Q: The target is a site-specific integrase from Bacillus, possibly just one domain of it: MKKSDIELEVFKIFLFEEGKRPNTVEDYSRHIRNFHQWLITEGGSIQEITRYDSQQYINFLSIQGNQATTITPKYSAILAYTKFIGKEELLTHIKRPEVRHIRNISPKSLSKKQRN

The starting binder is a nanobody, numbered sequentially along its chain: QVQLQESGGGLVQAGGSLRLSCAVSGSFSSINSMDWYRQAPGKQRELVASLFSDGDTYYADSVKGRFTITRDNAKNTVYLQMNSLKPEDTAVYYCHAEGRRGVSQGGGISYWGQGTQVTVSS

In silico complex, binder last:
Amino acid sequence: MKKSDIELEVFKIFLFEEGKRPNTVEDYSRHIRNFHQWLITEGGSIQEITRYDSQQYINFLSIQGNQATTITPKYSAILAYTKFIGKEELLTHIKRPEVRHIRNISPKSLSKKQRN
Amino acid sequence: QVQLQESGGGLVQAGGSLRLSCAVSGSFSSINSMDWYRQAPGKQRELVASLFSDGDTYYADSVKGRFTITRDNAKNTVYLQMNSLKPEDTAVYYCHAEGRRGVSQGGGISYWGQGTQVTVSS
């Protein structure tokens, strides 16, 4: 069993202790697994996640054409994970590319207000 | 390789000012941000200020309006101007740079300085 799989099981316990419902716990764990897999594929390190990595993942999701309703739960999972590992600064001041097509897809203002 | 060396720390009276410098050497082809962190004894390290490659800045709420991060590209040096200092600002201050390893979207890498002590007496 990989150390990353063990860490994600401990992360699920953290989420339960934070009061998350079972479906949310499973969704968040899956989102973090996907983020870790993307990061490894892109040449990063899950032991040394940087703010650059967080920003690039959000940019990747946006460029893929994901709507705000899809991106928001993934961002929330990453936020919970940064609290779990004690590195909340990884998501302070994340910038999103807003200029392109995003205003035609979803209610973007809610996501921006949540970050401020 | 990127190397960071902080200077300008010291002892200062509350209400005073101090300017930290971070001399940067080595290759900087892909730097995303230059940052200042601080760590007080028995506390977690915290991000204080960031200067991003596009010119935007970030400041922790506890230092907004008092601290200013700037860069002198000619001297390859990043500064933290700290005004209206409080005893709560007492910490080791670390310069930090974040960049990328290669051409992939992932693969951020961090560089840290050794730290400089700032002590604010009441």
């Amino acid at each position: 069993m990989k150390k990353s799989d063990i860490e994600l099981e401990v992360f699920k316990i953290f989420l339960f202790e934070e009061g998350k419902r079972p479906n949310t716990v499973e969704d968040y764990s899956r989102h973090i697994r996907n983020f870790h897999q993307w990061l490894i594929t892109e040449g990063g390190s899950i032991q040394e996640i940087t703010r650059y990595d967080s920003q690039q993942y959000i940019n990747f999701l946006s460029i893929q054409g994901n709507q705000a309703t899809t991106i928001t739960p993934k961002y929330s999972a990453i936020l919970a994970y940064t609290k779990f590992i004690g590195k909340e600064e990884l998501l302070t001041h994340i910038k999103r590319p807003e200029v392109r097509h995003i205003r035609n897809i979803s209610p973007k203002s809610l996501s921006k207000k949540q970050r401020n | 390789q990127v190397q960071l060396q902080e200077s300008g720390g010291g002892l200062v009276q509350a209400g005073g000012s101090l300017r930290l410098s971070c001399a940067v050497s080595g290759s900087f082809s892909s730097i995303n941000s230059m940052d200042w962190y601080r760590q007080a004894p028995g506390k977690q390290r915290e991000l204080v200020a960031s200067l991003f490659s596009d010119g935007d800045t970030y400041y922790a709420d506890s230092v907004k309006g008092r601290f200013t991060i700037t860069r002198d590209n000619a001297k390859n040096t990043v500064y933290l101007q700290m005004n209206s200092l409080k005893p709560e600002d007492t910490a080791v201050y670390y310069c930090h740079a974040e960049g990328r390893r290669g051409v992939s979207q992932g693969g951020g890498i961090s560089y840290w300085g050794q730290g400089t002590q700032v002590t604010v007496s009441s």

A: Every structure and outcome here is computed, and none comes from a measurement.

Q: What happens with Tyr58His/Glu98Tyr/Ser104Tyr?

A: Predicted affinity falls sharply, and no reliable complex emerges. In the starting binder, Tyr58 in CDR2 rests on target Thr92. In CDR3, Glu98 hydrogen-bonds to the backbone of target Arg51 and Tyr52, and Ser104 to that of target Glu42. Bulky rings may not fit those polar sites, but no single swap can be blamed.

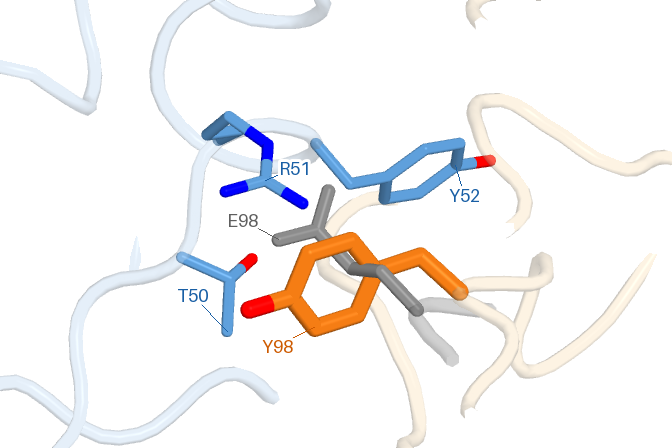
Glu98Tyr beside target Thr50, Arg51 and Tyr52, with the old side chain gray, the new one orange and target residues blue. In every panel, a dashed line is a polar contact in that particular model; the discussion ignores those that don't recur across predictions.

Q: And Ser50His/Gly108Tyr, also on the starting design?

A: This is predicted to be very harmful, leaving the binder's position uncertain. Its Ser50 in CDR2 normally hydrogen-bonds to target Arg51, while the backbone of Gly108 in CDR3 bonds to target Asp53. Both residues are small, so either replacement could crowd its site.

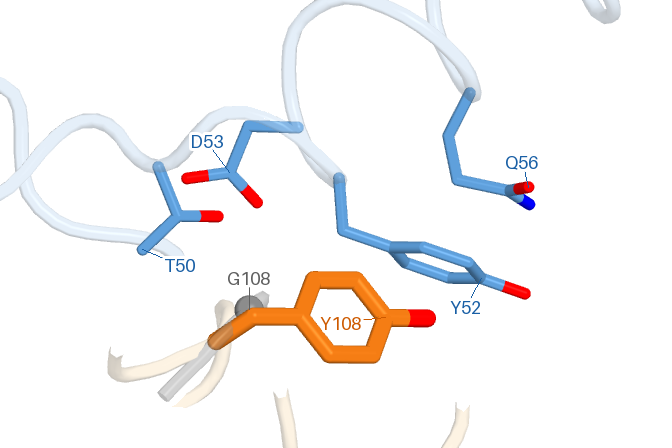
Gly108Tyr near target Thr50, Tyr52, Asp53 and Gln56.

Q: What about Arg100His/Ser104Asp in CDR3?

A: The pair is predicted to be neutral. His100 lies against target Tyr52, as arginine does. Asp104 gives up serine's bond to target Glu42, while binder Tyr37 and Ser110 gain bonds to target Glu89 and Glu48, perhaps compensating. The starting design stays.

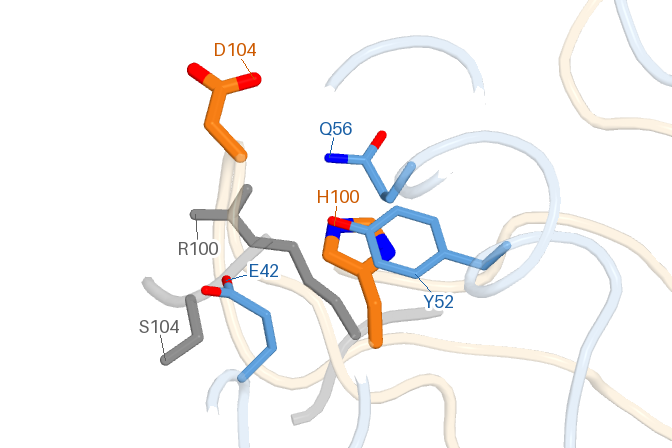
Arg100His/Ser104Asp with target Glu42, Tyr52 and Gln56.

Q: How does Gln105Gly/Gly106Leu fare in the same loop?

A: Predicted affinity rises. Where Gly106 only skims the surface, leucine settles against target Trp38 and Glu42. Its backbone also bonds to Glu42, replacing a link lost at binder position 105. Covering the tryptophan with a nonpolar side chain is a plausible benefit, though Gly105 may help the loop bend. Both swaps carry forward.

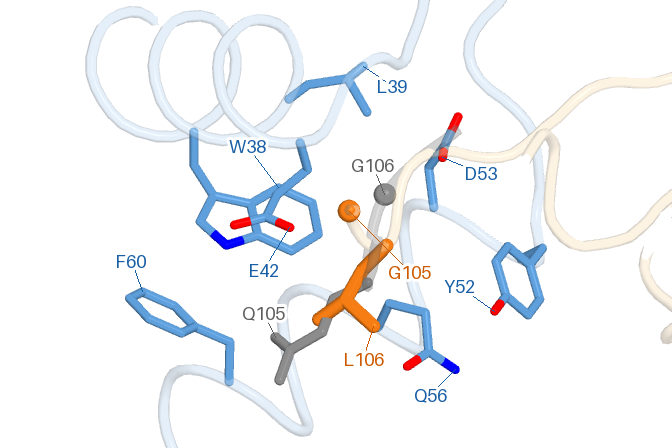
Gln105Gly/Gly106Leu among target residues including Trp38, Leu39 and Glu42.

Q: On that design, what does Phe52Tyr/Tyr58His/Gly105Ala do?

A: It is predicted to impair binding. The binder's new Tyr52 keeps phenylalanine's contacts with target Arg51 and His93 and adds a hydrogen bond to Thr92. However, His58 only grazes Thr92, whereas tyrosine covers both it and His93. Ala105 remains marginal, and neighboring Leu106 loses its backbone-to-backbone bond with target Glu42. These losses seem to outweigh the gains, so the swaps are dropped.

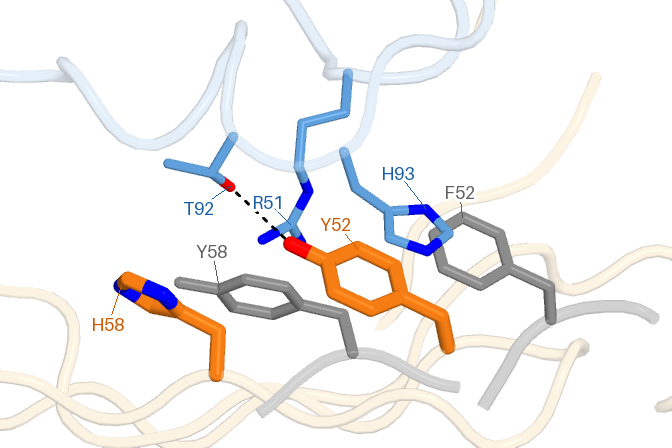
Phe52Tyr/Tyr58His beside target Arg51, Thr92 and His93.

Q: What comes of Gly102Ser/Ser110Ala in CDR3?

A: The step is predicted to be beneficial, and both swaps join the best design so far. The contacts do not explain it: position 102 has no lasting partner before or after, and position 110 merely brushes target Thr50 in both designs.

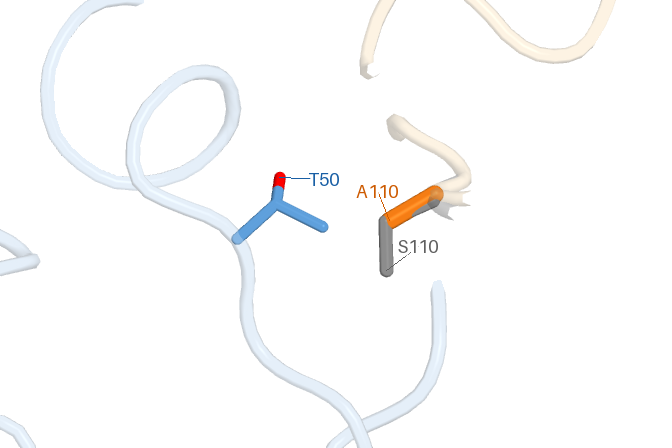
Ser110Ala near target Thr50.

Q: And Asp35Leu/Arg100Leu?

A: Predicted affinity drops steeply, with no dependable binding arrangement. Asp35 in CDR1 forms a salt bridge with target Arg51, which leucine cannot do. The other swap removes the flat, charged group that Arg100 offers target Tyr52. Either loss could matter.

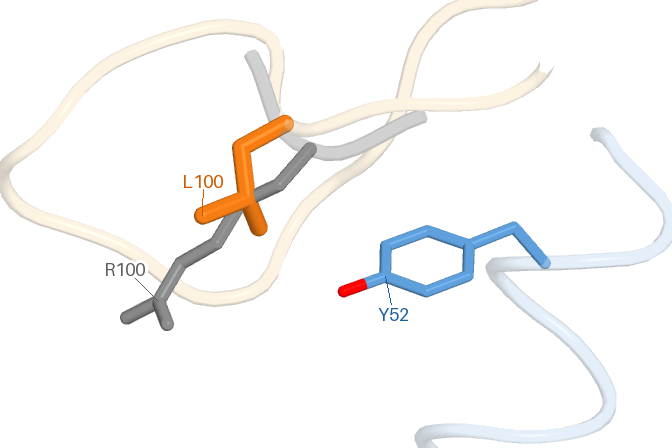
Arg100Leu beside target Tyr52.

Q: How does Tyr58Leu/Glu98Thr compare with the best design so far?

A: It is predicted to be strongly deleterious. Leu58 still meets target Thr92 but loses His93. Thr98 touches target Thr50, apparently too short to reproduce glutamate's bonds to the backbone of Arg51 and Tyr52. New hydrogen bonds from framework Tyr37 and Trp112 to target Glu89 and Glu48 do not rescue it.

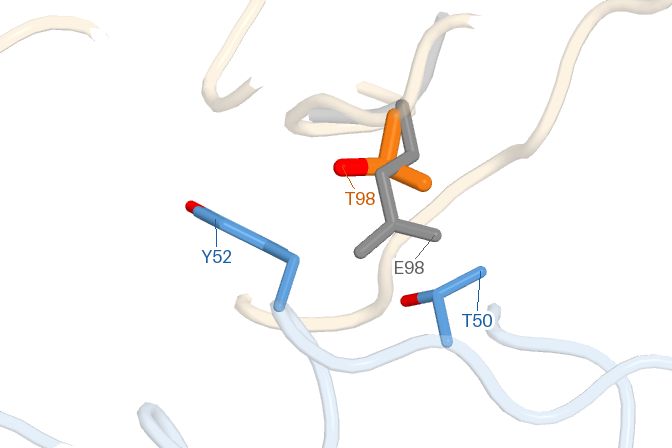
Glu98Thr near target Thr50 and Tyr52, with the old binder laid onto the new pose.

Q: What is the effect of Ser33Thr/Ile109Asn?

A: It is predicted to impair binding severely, and the complex becomes uncertain. Ser33 in CDR1 has only slight contact with target Arg51, as does Ile109 in CDR3 with target Thr50, so the contacts offer little explanation. These residues might support the binder's own loops.

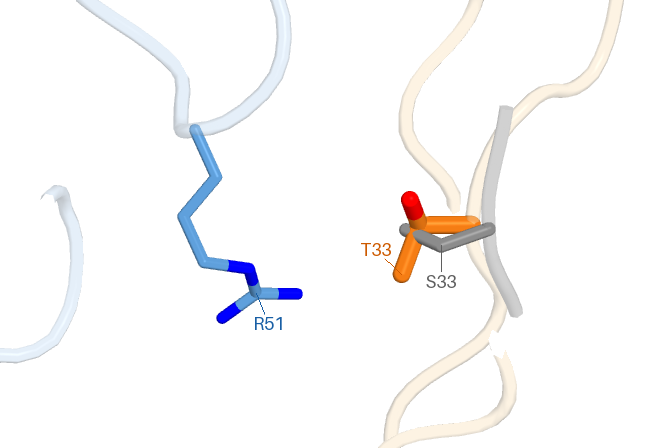
Ser33Thr beside target Arg51.

Q: What about Arg100Tyr/Gly108Arg/Ile109Thr, all in CDR3?

A: Together they are predicted to be very harmful, with no trustworthy placement of the binder. They alter the contact with target Tyr52, the glycine whose backbone bonds to target Asp53, and the isoleucine near target Thr50. Arginine might seem a good partner for Asp53, but both swaps of Gly108 so far accompany large losses, suggesting little room there.

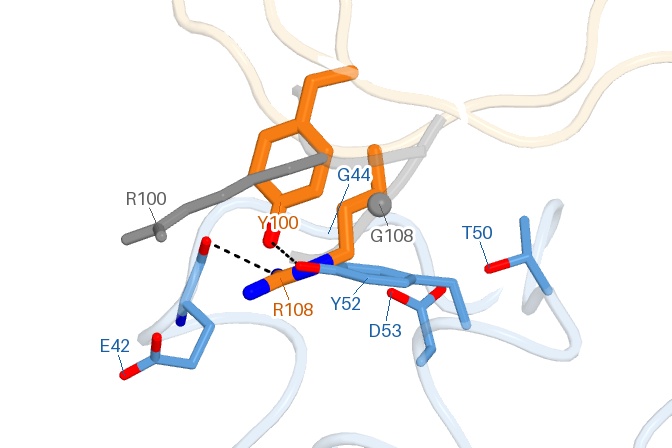
Gly108Arg/Arg100Tyr with target Glu42, Gly44, Thr50, Tyr52 and Asp53.

Q: And Glu98Gln/Leu106Ile?

A: Predicted affinity falls a long way, and no convincing complex forms. Target Arg51 and Tyr52 lie at the start of a helix, where exposed backbone NH groups probably suit the binder's charged glutamate better than neutral glutamine. Isoleucine branches nearer the backbone than leucine and may fit differently against target Trp38. Their effects cannot be separated.

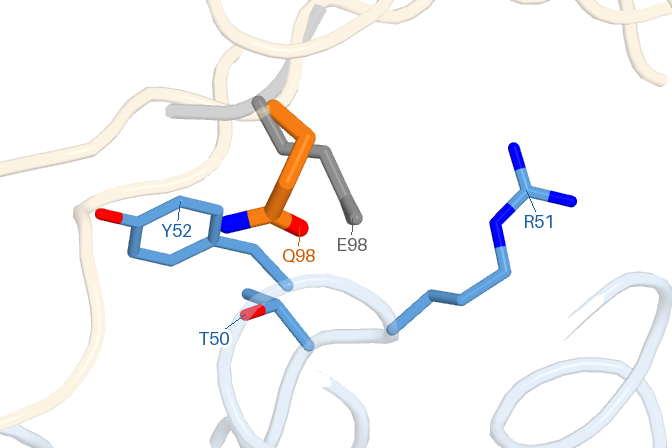
Glu98Gln near target Thr50, Arg51 and Tyr52, with the variant laid onto the earlier design's pose.

Q: Where does Asp35Pro/Arg100Phe lead?

A: It is predicted to be highly deleterious, again without a settled binding mode. Proline removes the salt bridge to target Arg51 and may distort the binder's strand. Phenylalanine could in principle stack on target Tyr52, but its own effect is hidden by the accompanying swap.

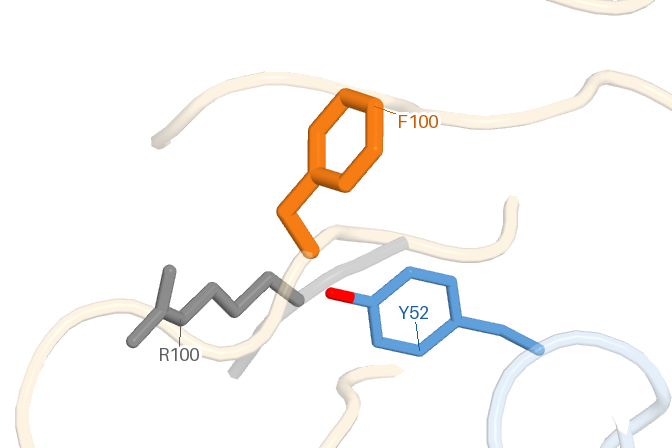
Arg100Phe beside target Tyr52.

Q: What happens with Met34Val/Gly99Ile/Gly107Ser?

A: This is predicted to improve binding. Gly107 in CDR3 has a backbone-to-backbone bond with target Glu42; serine instead nestles against that residue and hydrogen-bonds to the backbone of both Glu42 and Gly44. Binder Glu98 also gains contact with target Thr50. A small hydroxyl seems well suited to this turn in the target, although Val34 in CDR1 and Ile99 in CDR3, neither in steady contact, could help indirectly. All three are kept.

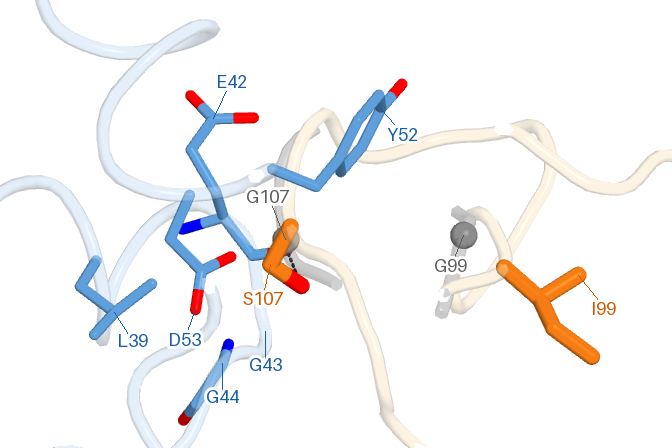
Gly107Ser/Gly99Ile with target residues including Glu42, Gly43, Gly44 and Tyr52.

Q: From there, how does Glu98Trp/Ile109Gln do?

A: Predicted affinity plunges, and the binder has no clear placement. Tryptophan cannot accept hydrogen bonds from the backbone of target Arg51 and Tyr52 as glutamate does, and it is much larger. Gln109 also puts a polar group in place of the isoleucine near target Thr50.

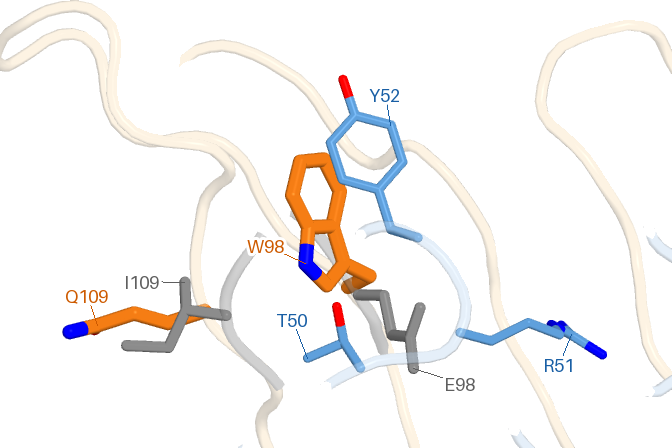
Glu98Trp/Ile109Gln near target Thr50, Arg51 and Tyr52, with the variant laid onto the earlier design's pose.

Q: And Leu106Gly/Ile109Leu?

A: The combination is predicted to be very harmful. Gly106 loses leucine's hold on target Trp38, Glu42 and Gln56, and binder Ser107 lets go of Glu42. Binder Arg101 shifts from target Gly43 to Gly44 and Tyr52, while Leu109 only grazes target Glu48 and Thr50. This fits the idea that Leu106 anchors the loop, though it is not changed alone.

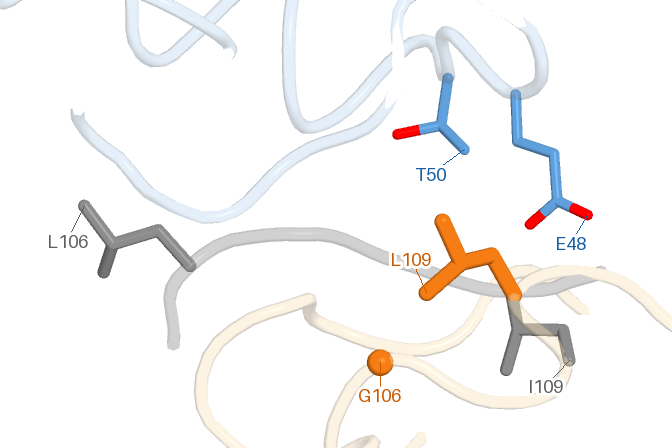
Leu106Gly/Ile109Leu with target Glu48 and Thr50, and the old binder laid onto the new pose.

Q: What does Tyr58Leu/Ser107Gly do?

A: It is predicted to impair binding greatly, yielding no reliable complex. The binder gives up the ring covering target Thr92 and His93, along with the hydroxyl beside target Glu42 and Gly44. Earlier designs tolerate Gly107, and Leu58 appears in another large loss, so suspicion leans toward the leucine.

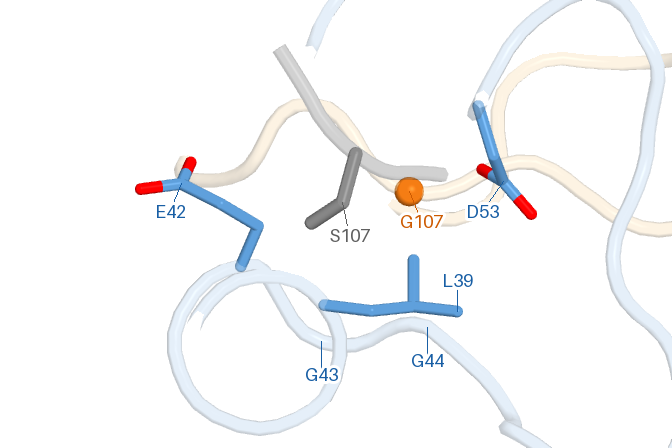
Ser107Gly near target Leu39, Glu42, Gly43, Gly44 and Asp53.

Q: Which design is best overall?

A: It is the one carrying Gln105Gly/Gly106Leu, Gly102Ser/Ser110Ala and Met34Val/Gly99Ile/Gly107Ser. Its predicted affinity is far above the start's, and its interface is modelled with confidence.

Its sequence is: QVQLQESGGGLVQAGGSLRLSCAVSGSFSSINSVDWYRQAPGKQRELVASLFSDGDTYYADSVKGRFTITRDNAKNTVYLQMNSLKPEDTAVYYCHAEIRRSVSGLSGIAYWGQGTQVTVSS

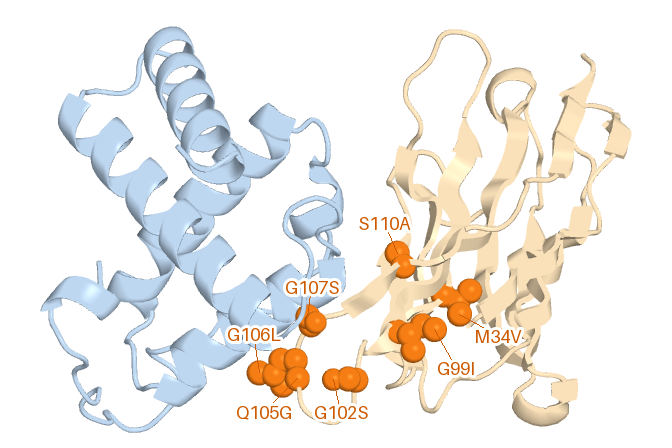
The whole final complex, with the target pale blue, the binder pale orange and side chains that differ from the start as orange spheres.

Q: What does this target want from a binder?

A: The predictions favor polar partners around target Arg51 and Tyr52: acidic Asp35 and small Ser50 for the arginine, and Glu98 for the backbone. Binder Asn32 and Arg100 meet the tyrosine ring, with histidine apparently tolerated at 100.

In CDR3, they favor nonpolar Leu106 against target Trp38, Glu42 and Gln56, small polar Ser107 at the Glu42 to Gly44 turn, and Gly108 with its backbone beside target Asp53. In CDR2, aromatic Phe52 and Tyr58 cover target Arg51, Thr92 and His93. Binder Asp54 pairs with target Lys95, and framework Tyr37 and Leu47 lie on target Glu89, though no step varies these three.

The predictions argue against removing the charge at binder positions 35 or 98, enlarging 50 or 108, and replacing Tyr58, Leu106 or Ile109, even though the isoleucine makes little contact. Because every step combines swaps, these preferences remain inferences, best supported where different replacements repeatedly accompany a loss.